The target was a metalloregulator of the ArsR/SmtB family of transcription factors, from the Terrabacteria group: MLPLYLKVMKALGDTSRVRILKMLEHKGELCVCDMINVLALSQPTVSNHLALLKEADLLKDRKEGRWVYYSLNRSANVYGKTLLGQLQEWMNDEPVFIEDRRRLDQMDDSGCALDEEKR

The starting binder was a nanobody of 117 residues: QVQLAESGGGLVQPGGSLRLSCSASGGDDFIYVMGWYRQAPGKQRELVASIAMYGKGFTNYADSVKGRFTISRDNVEKRVYLEMNNLKPEDTAVYYCNAGAGRDDYWGQGTQVTVSS

Predicted structure:
């Protein structure tokens, strides 16, 4: 229990990772490209954040073609389930999370369609 | 492979301004994001500002620079600019241009920004 607890707490100790979790709470599921676009971070940087969140059992993924889609793992371990539930209640009025939701709502096309769409 | 050419930097007094420039050339990969990271002696490299190079050009700023620094892009030239206003001694660092392309990060050689009190 203690190693899993520490892994969850460390995964939550980063602004970008909390932003990812709250974006997923808002949209349900996102492709890596959507997160790159909203966060304005490189693919390796976003992928490393997602790996840390998945190692903490906070995310589910699925592959569709060459792209991976992520969603919250609300039924995993007790620490993750509890904290994801609390994050749904917390900090929704913080400017950064308000702006993230606004950016997500502005995106008509998925970033993961970049192979099909040009710049 | 993407190559980054940076310019700008230097020594300024507190409250002063600088403008950094970075251009990307070479490589076959699509550039998704460009921006600036900085590293002070004994500290870890941290994001300063970044901008998506596609779509609406969403930006990301470190809390410590919001309202003082502005990142902008020129997609035709594959170039970004960082306008740094109201500079403070704690902004002193080596500033690195960064480009995310394909599955890789590319880095410039860095330029020193020194704000003397």
């Amino acid at each position: 229990m203690l190693p899993l607890y520490l892994k969850v707490m460390k995964a939550l100790g980063d602004t970008s990772r909390v932003r990812i979790l709250k974006m997923l709470e808002h949209k349900g599921e996102l492709c890596v490209c959507d997160m790159i676009n909203v966060l304005a971070l490189s693919q390796p940087t976003v992928s490393n954040h997602l790996a840390l969140l998945k190692e903490a059992d906070l995310l589910k993924d699925r592959k569709e073609g060459r792209w991976v889609y992520y969603s919250l793992n609300r039924s995993a371990n007790v620490y993750g389930k509890t904290l994801l539930g609390q994050l749904q209640e917390w900090m929704n009025d913080e400017p950064v999370f308000i702006e993230d939701r606004r950016r997500l709502d502005q995106m008509d096309d998925s970033g993961c369609a970049l192979d099909e769409e040009k710049r | 492979q993407v190559q980054l050419a940076e310019s700008g930097g230097g020594l300024v007094q507190p409250g002063g301004s600088l403008r950094l420039s970075c251009s990307a050339s070479g490589g076959d990969d699509f550039i998704y994001v460009m921006g600036w990271y900085r590293q002070a002696p004994g500290k870890q490299r941290e994001l300063v500002a970044s901008i998506a190079m596609y779509g609406k050009g969403f930006t990301n700023y470190a809390d410590s620079v919001k309202g003082r620094f502005t990142i902008s892009r020129d997609n035709v030239e594959k170039r970004v600019y960082l306008e740094m206003n109201n500079l403070k001694p704690e902004d002193t660092a080596v500033y690195y241009c960064n480009a995310g392309a394909g599955r890789d990060d590319y880095w410039g050689q860095g330029t020193q920004v020194t704000v003397s009190s």

The site centred on the target's A40-L41-S42 loop and its flanking helices, with R19, R103 and Q106 nearby. Nothing was measured experimentally: all structures and binding effects were computed predictions. Numbering runs sequentially along each chain, without an antibody scheme.

At the start, the binder's V33 and S50 lay against the target loop, and its D105 hydrogen-bonded to S42. From the binder's framework, N60 bonded to the target's R19 and L39 backbone, while T59 used its own backbone to bond to the target's R103. Each mutant was made from the working design, the best found up to then, and compared with it.

The first mutant carried F58R in CDR2, where the phenylalanine had rested against the target's N37 and R103. The predicted interaction suffered greatly. No reliable pose emerged, perhaps because a flat ring that could lie along the target's arginine had given way to a flexible side chain of the same charge as that arginine.

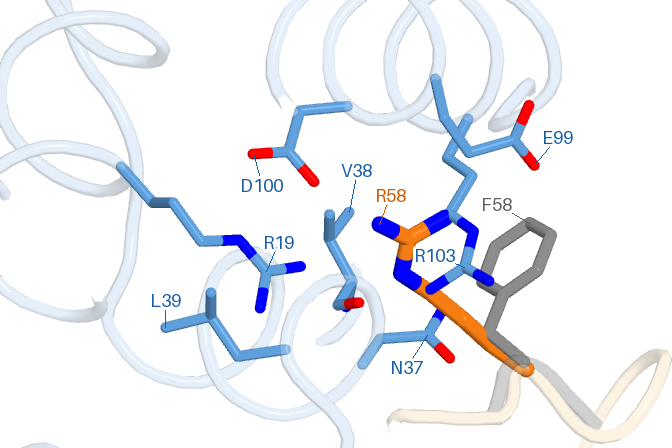
F58R laid onto the earlier pose near target N37 and R103, with the old side chain gray, the new one orange and target residues blue. The close-ups each come from a single predicted structure, whose polar contacts are dashed; only those that persist from model to model count as bonds in the text.

The next mutant combined F58D, at the same ring, with I51F, at a CDR2 residue that only grazed the target's A40. The computed verdict was strongly detrimental. The complex could not be placed with confidence. Aspartate might have paired with the target's R103, but any such benefit evidently failed to offset the lost ring, the added bulk at 51, or both.

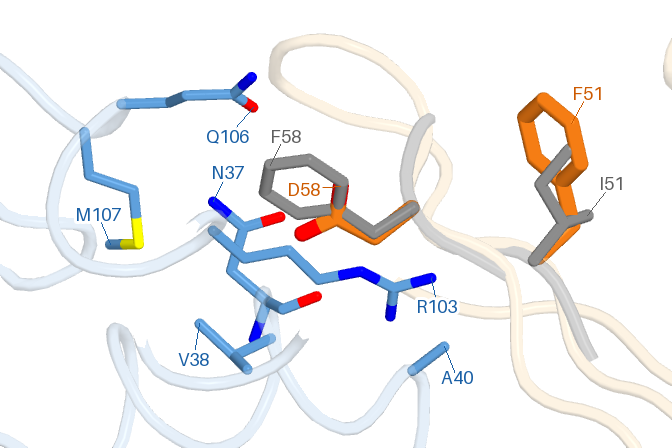
I51F and F58D laid onto the earlier pose near target N37, A40 and R103.

D105L replaced a CDR3 aspartate that hydrogen-bonded to the target's S42. The outcome was a large loss of predicted binding. No dependable pose remained. Leucine is similar in size but cannot accept a hydrogen bond, which suggested that the serine needed a polar partner.

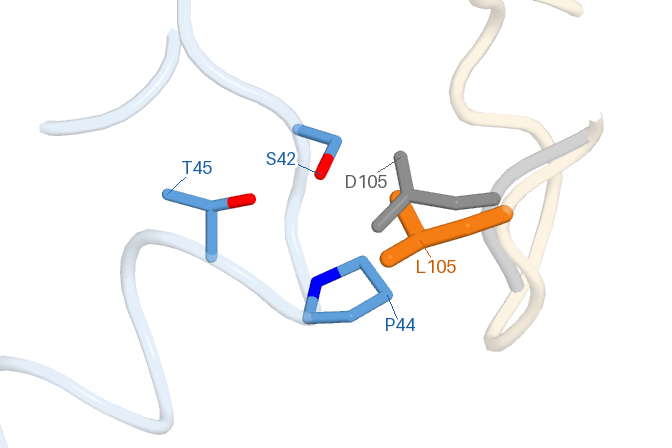
D105L laid onto the earlier pose beside target S42, P44 and T45.

F58L put an aliphatic side chain in place of the ring lying on the target's N37 and R103. The modelled interaction suffered badly. Again the binder found no convincing placement. Since leucine is also nonpolar, the ring's breadth and flatness probably mattered beyond its hydrophobicity.

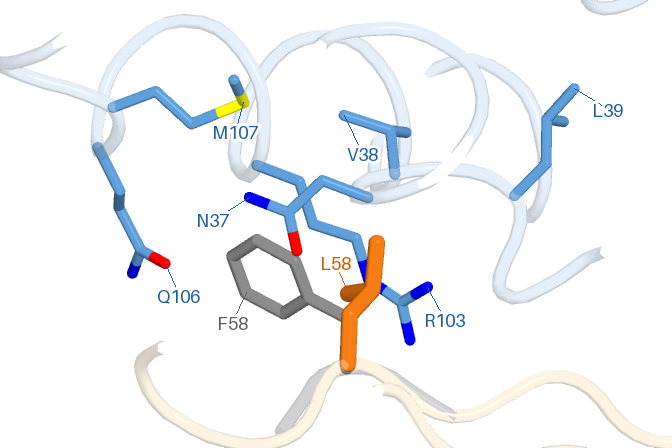
F58L laid onto the earlier pose near target N37, V38 and R103.

Y54N shortened a CDR2 tyrosine that packed against the target's N37 and L114 and hydrogen-bonded to the backbone of C33 and N37. The prediction judged it beneficial, and it became the working design. The asparagine merely brushed the target's N37 and A113, so contacts did not explain the gain. Possibly the tyrosine had been awkward to accommodate despite its bonds.

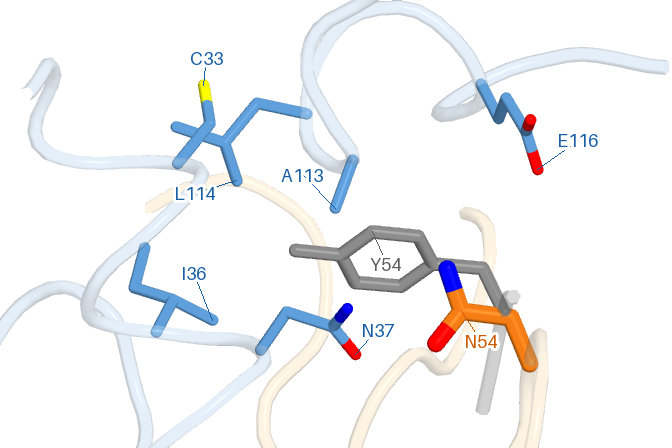
Y54N with target C33, N37, A113 and L114.

D29E lengthened a CDR1 aspartate that sat close to the like charge of the target's E117. The result was a gain in predicted binding, and the change was kept. The glutamate made no lasting contact with the target. Its charge was the same, but the extra methylene may have let the carboxylate swing away from E117.

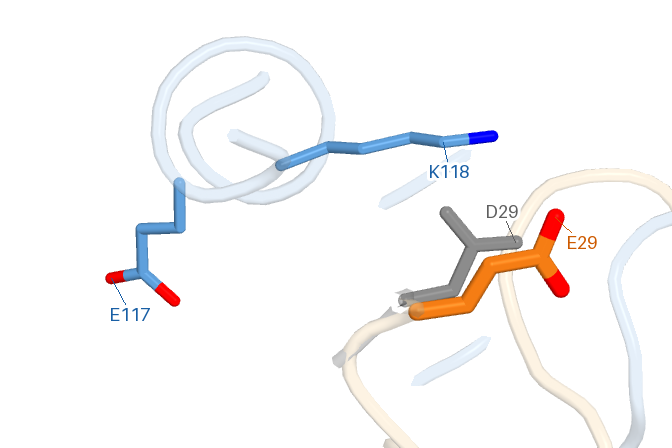
D29E with target E117 and K118.

N54T and F58S came together, one at an asparagine lightly touching the target's N37 and E117, the other at the ring on N37 and R103. The predicted interaction was much weaker. T54 still grazed N37, while S58 bonded to the N37 backbone and both bonded to and packed against the target's R103. However, the binder's K56 lost its packing on Q106, and T59 its backbone bond. New hydrogen bonds apparently could not replace the ring, although the threonine may have shared the blame.

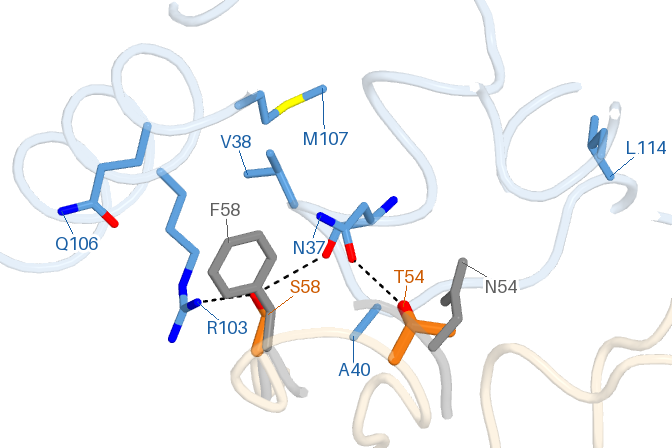
N54T and F58S with target N37, R103 and Q106.

Y32W enlarged a CDR1 tyrosine that by then packed against the target's I36, S42 and L114 and bonded to the Q43 backbone. The computed verdict was that it made little difference, and tyrosine stayed. Tryptophan kept only the contact with I36, suggesting that an aromatic ring there counted for more than the tyrosine's hydrogen bond.

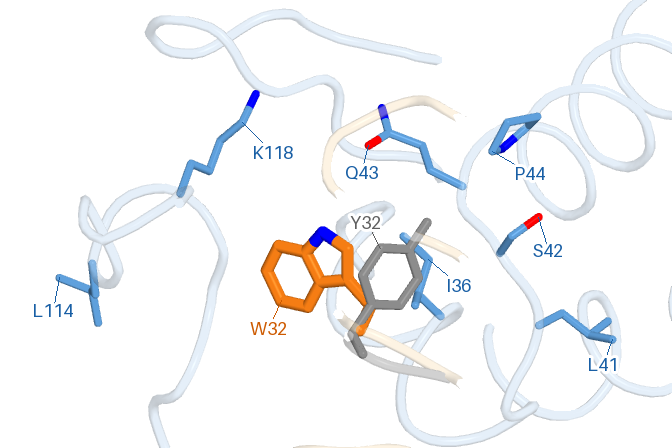
Y32W with target I36, S42, Q43 and L114.

F30S in CDR1 was paired with A52Q in CDR2. The phenylalanine had skimmed the target's L114 and E117, and the alanine its N37 and A40. Predicted binding improved, and both changes entered the working design. S30 had no persistent contact, whereas Q52 reached the N37 backbone with a hydrogen bond. The binder's L47 gained packing on L41 and its D105 on P44, while Y32 left L114 and F58 left N37. The glutamine's bond and a closer seat around the loop were plausible causes, but neither change was tested alone.

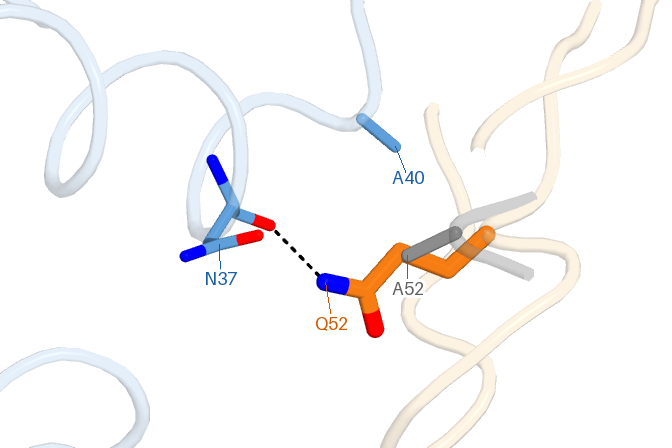
A52Q with target N37 and A40.

S50G removed the CDR2 hydroxyl that bonded to the target's A40 backbone. The modelled interaction was essentially unaffected, and serine was retained. Glycine scarcely touched A40, but the binder's N60 now packed against L39. The bond seemed dispensable, perhaps because this neighbouring contact compensated.

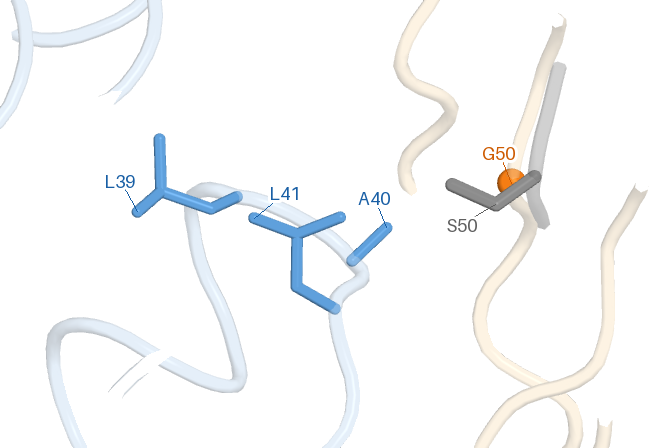
S50G with target L39, A40 and L41.

R103L altered the binder's own R103, a CDR3 residue that lay against the target's Q43. The prediction rated it severely detrimental. No trustworthy pose was found. Leucine lacks arginine's reach and polar tip, either of which may have been needed beside the glutamine.

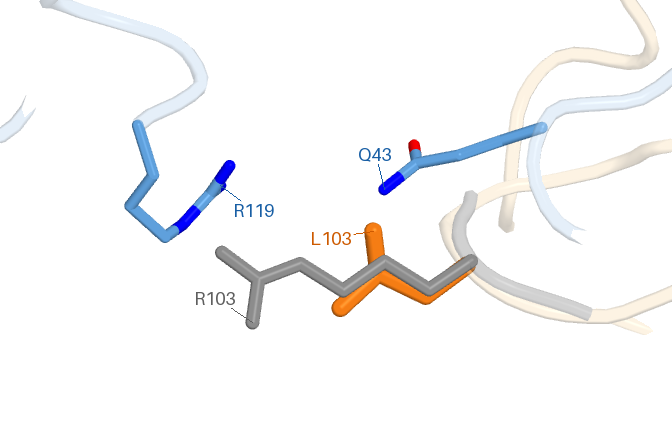
Binder R103L laid onto the earlier pose near target Q43 and R119.

Another mutant joined R103S, at that same arginine, to V33L, at the CDR1 valine nestled against the target's A40, L41 and S42. The outcome was a steep fall in predicted binding. The pose became uncertain. Leucine could have crowded the loop and serine could have fallen short of Q43, but their effects were inseparable.

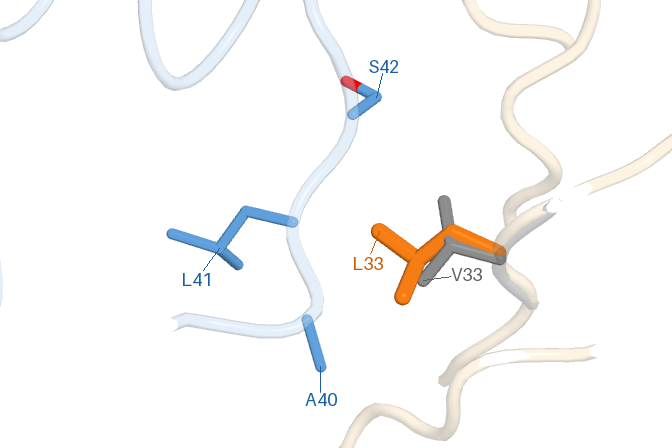
V33L laid onto the earlier pose against target A40, L41 and S42.

F58Q substituted an amide for the ring, whose remaining packing partner was the target's R103. The predicted interaction suffered heavily. Glutamine still lay against that arginine, so keeping the contact was not enough. A flexible polar chain presumably offered poorer support than a rigid aromatic face.

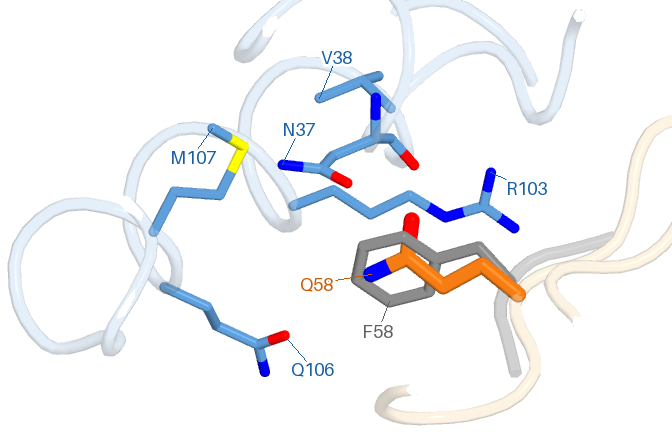
F58Q with target N37, V38 and R103.

F58Y and R103Y placed tyrosines at the binder positions facing the target's R103 and Q43, respectively. The computed verdict was sharply unfavorable. The binder adopted a different pose, with Y58 making no stable contact and Y103 packing against the target's K10 and L52 and bonding through its backbone to R17. These contacts belonged to another arrangement, so they could not show whether tyrosine alone would have been tolerated at 58.

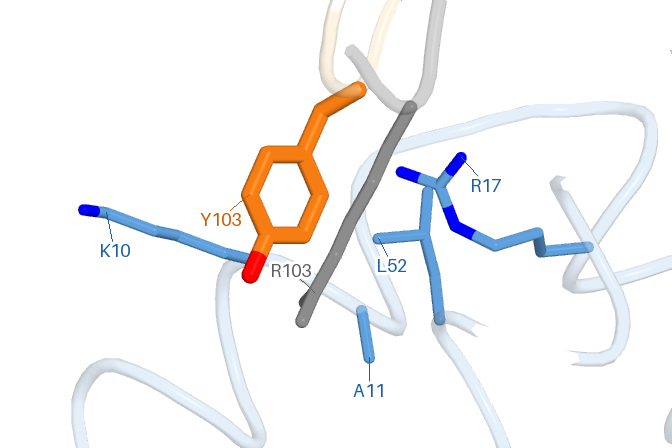
Binder R103Y, with the old binder laid onto the new pose, near target K10, R17 and L52.

S50Y put a large ring where the serine bonded to the target's A40 backbone. It brought a large loss of predicted binding. No well-defined complex resulted. Because glycine had given up the same bond at little cost, crowding against the loop was the likelier cause.

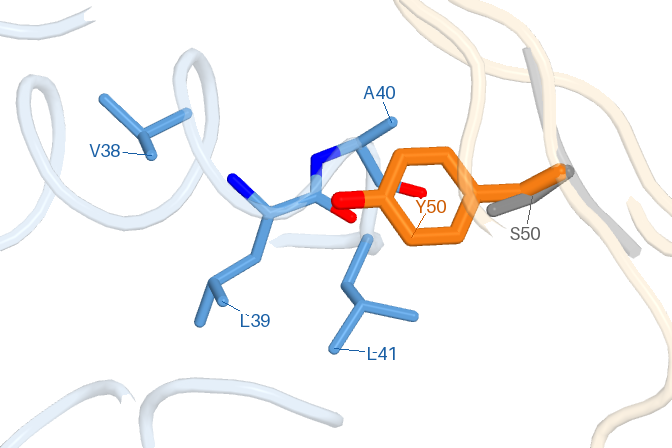
S50Y laid onto the earlier pose beside target L39, A40 and L41.

N54Y restored the original tyrosine where the asparagine no longer held any regular contact, and K56S shortened a CDR2 lysine that just reached the target's Q106. The modelled interaction deteriorated greatly. The binder had no secure pose. This agreed with the earlier preference for asparagine at 54, though losing the lysine may also have mattered.

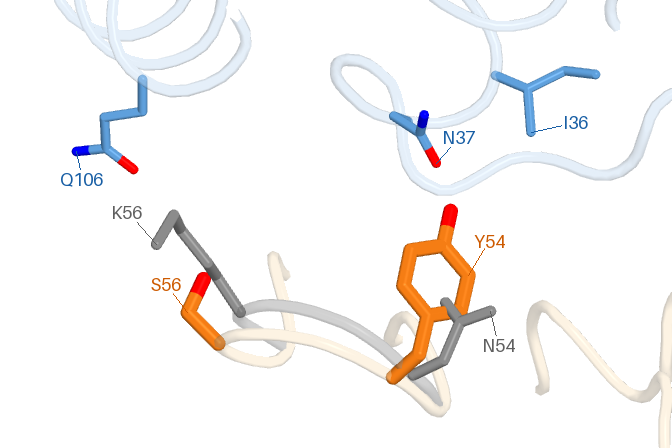
N54Y and K56S laid onto the earlier pose near target I36, N37 and Q106.

V33Y and F58I changed both the valine on the target's A40, L41 and S42 and the ring on the target's R103. The prediction found the pair highly detrimental. No credible pose was obtained. Tyrosine probably overfilled the space at the loop, but losing the ring, costly in every earlier mutant, could have sufficed.

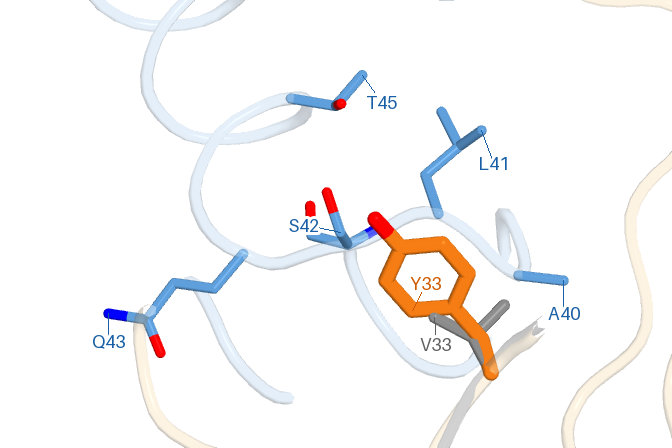
V33Y laid onto the earlier pose near target A40, L41 and S42.

V33I added a single methyl group to the valine against the target's A40, L41 and S42. The outcome was a plain loss of predicted binding, and valine stayed. Isoleucine kept the same partners, and the binder's Q52 gained a hydrogen bond to N37, so the contacts did not account for the decline. A space already filled by valine would fit this result and those of the leucine and tyrosine mutants.

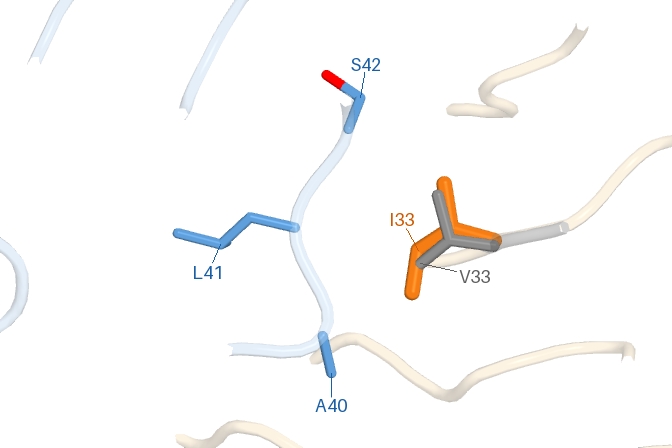
V33I with target A40, L41 and S42.

The best design overall carried D29E, F30S, A52Q and Y54N. It had a confidently modelled interface and was predicted to bind far better than the start. Its sequence was: QVQLAESGGGLVQPGGSLRLSCSASGGDESIYVMGWYRQAPGKQRELVASIQMNGKGFTNYADSVKGRFTISRDNVEKRVYLEMNNLKPEDTAVYYCNAGAGRDDYWGQGTQVTVSS

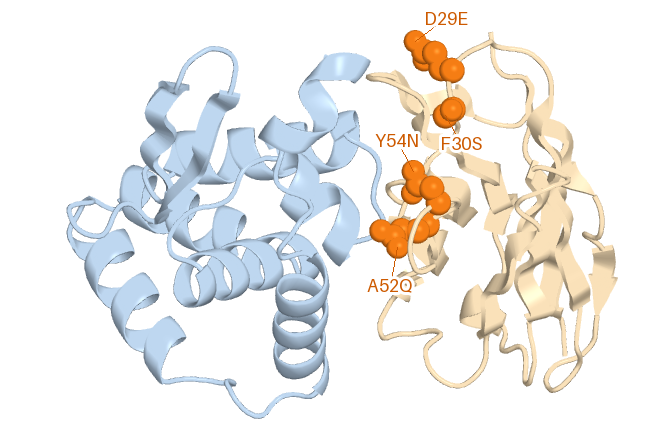
The final complex, with the target pale blue, the binder pale orange and side chains differing from the start as orange spheres.

Taken together, the predictions favored a close fit around the target's A40-L41-S42 loop, with valine at binder position 33 and a small residue, serine or glycine, at 50. They favored phenylalanine at 58 against the target's R103, aspartate at 105 bonding to S42, arginine at 103 beside Q43, and tyrosine or tryptophan at 32 against I36. The binder's L47, T59 and N60 also contributed contacts, but were never varied.

Around this core, the predictions preferred asparagine to tyrosine at 54, glutamate to aspartate at 29, and glutamine at 52, bonding to the target's N37 backbone, in company with serine at 30. They argued against added bulk at 33 or 50, against leucine in place of the polar CDR3 residues at 103 and 105, and against giving up the ring at 58, even in exchange for new hydrogen bonds.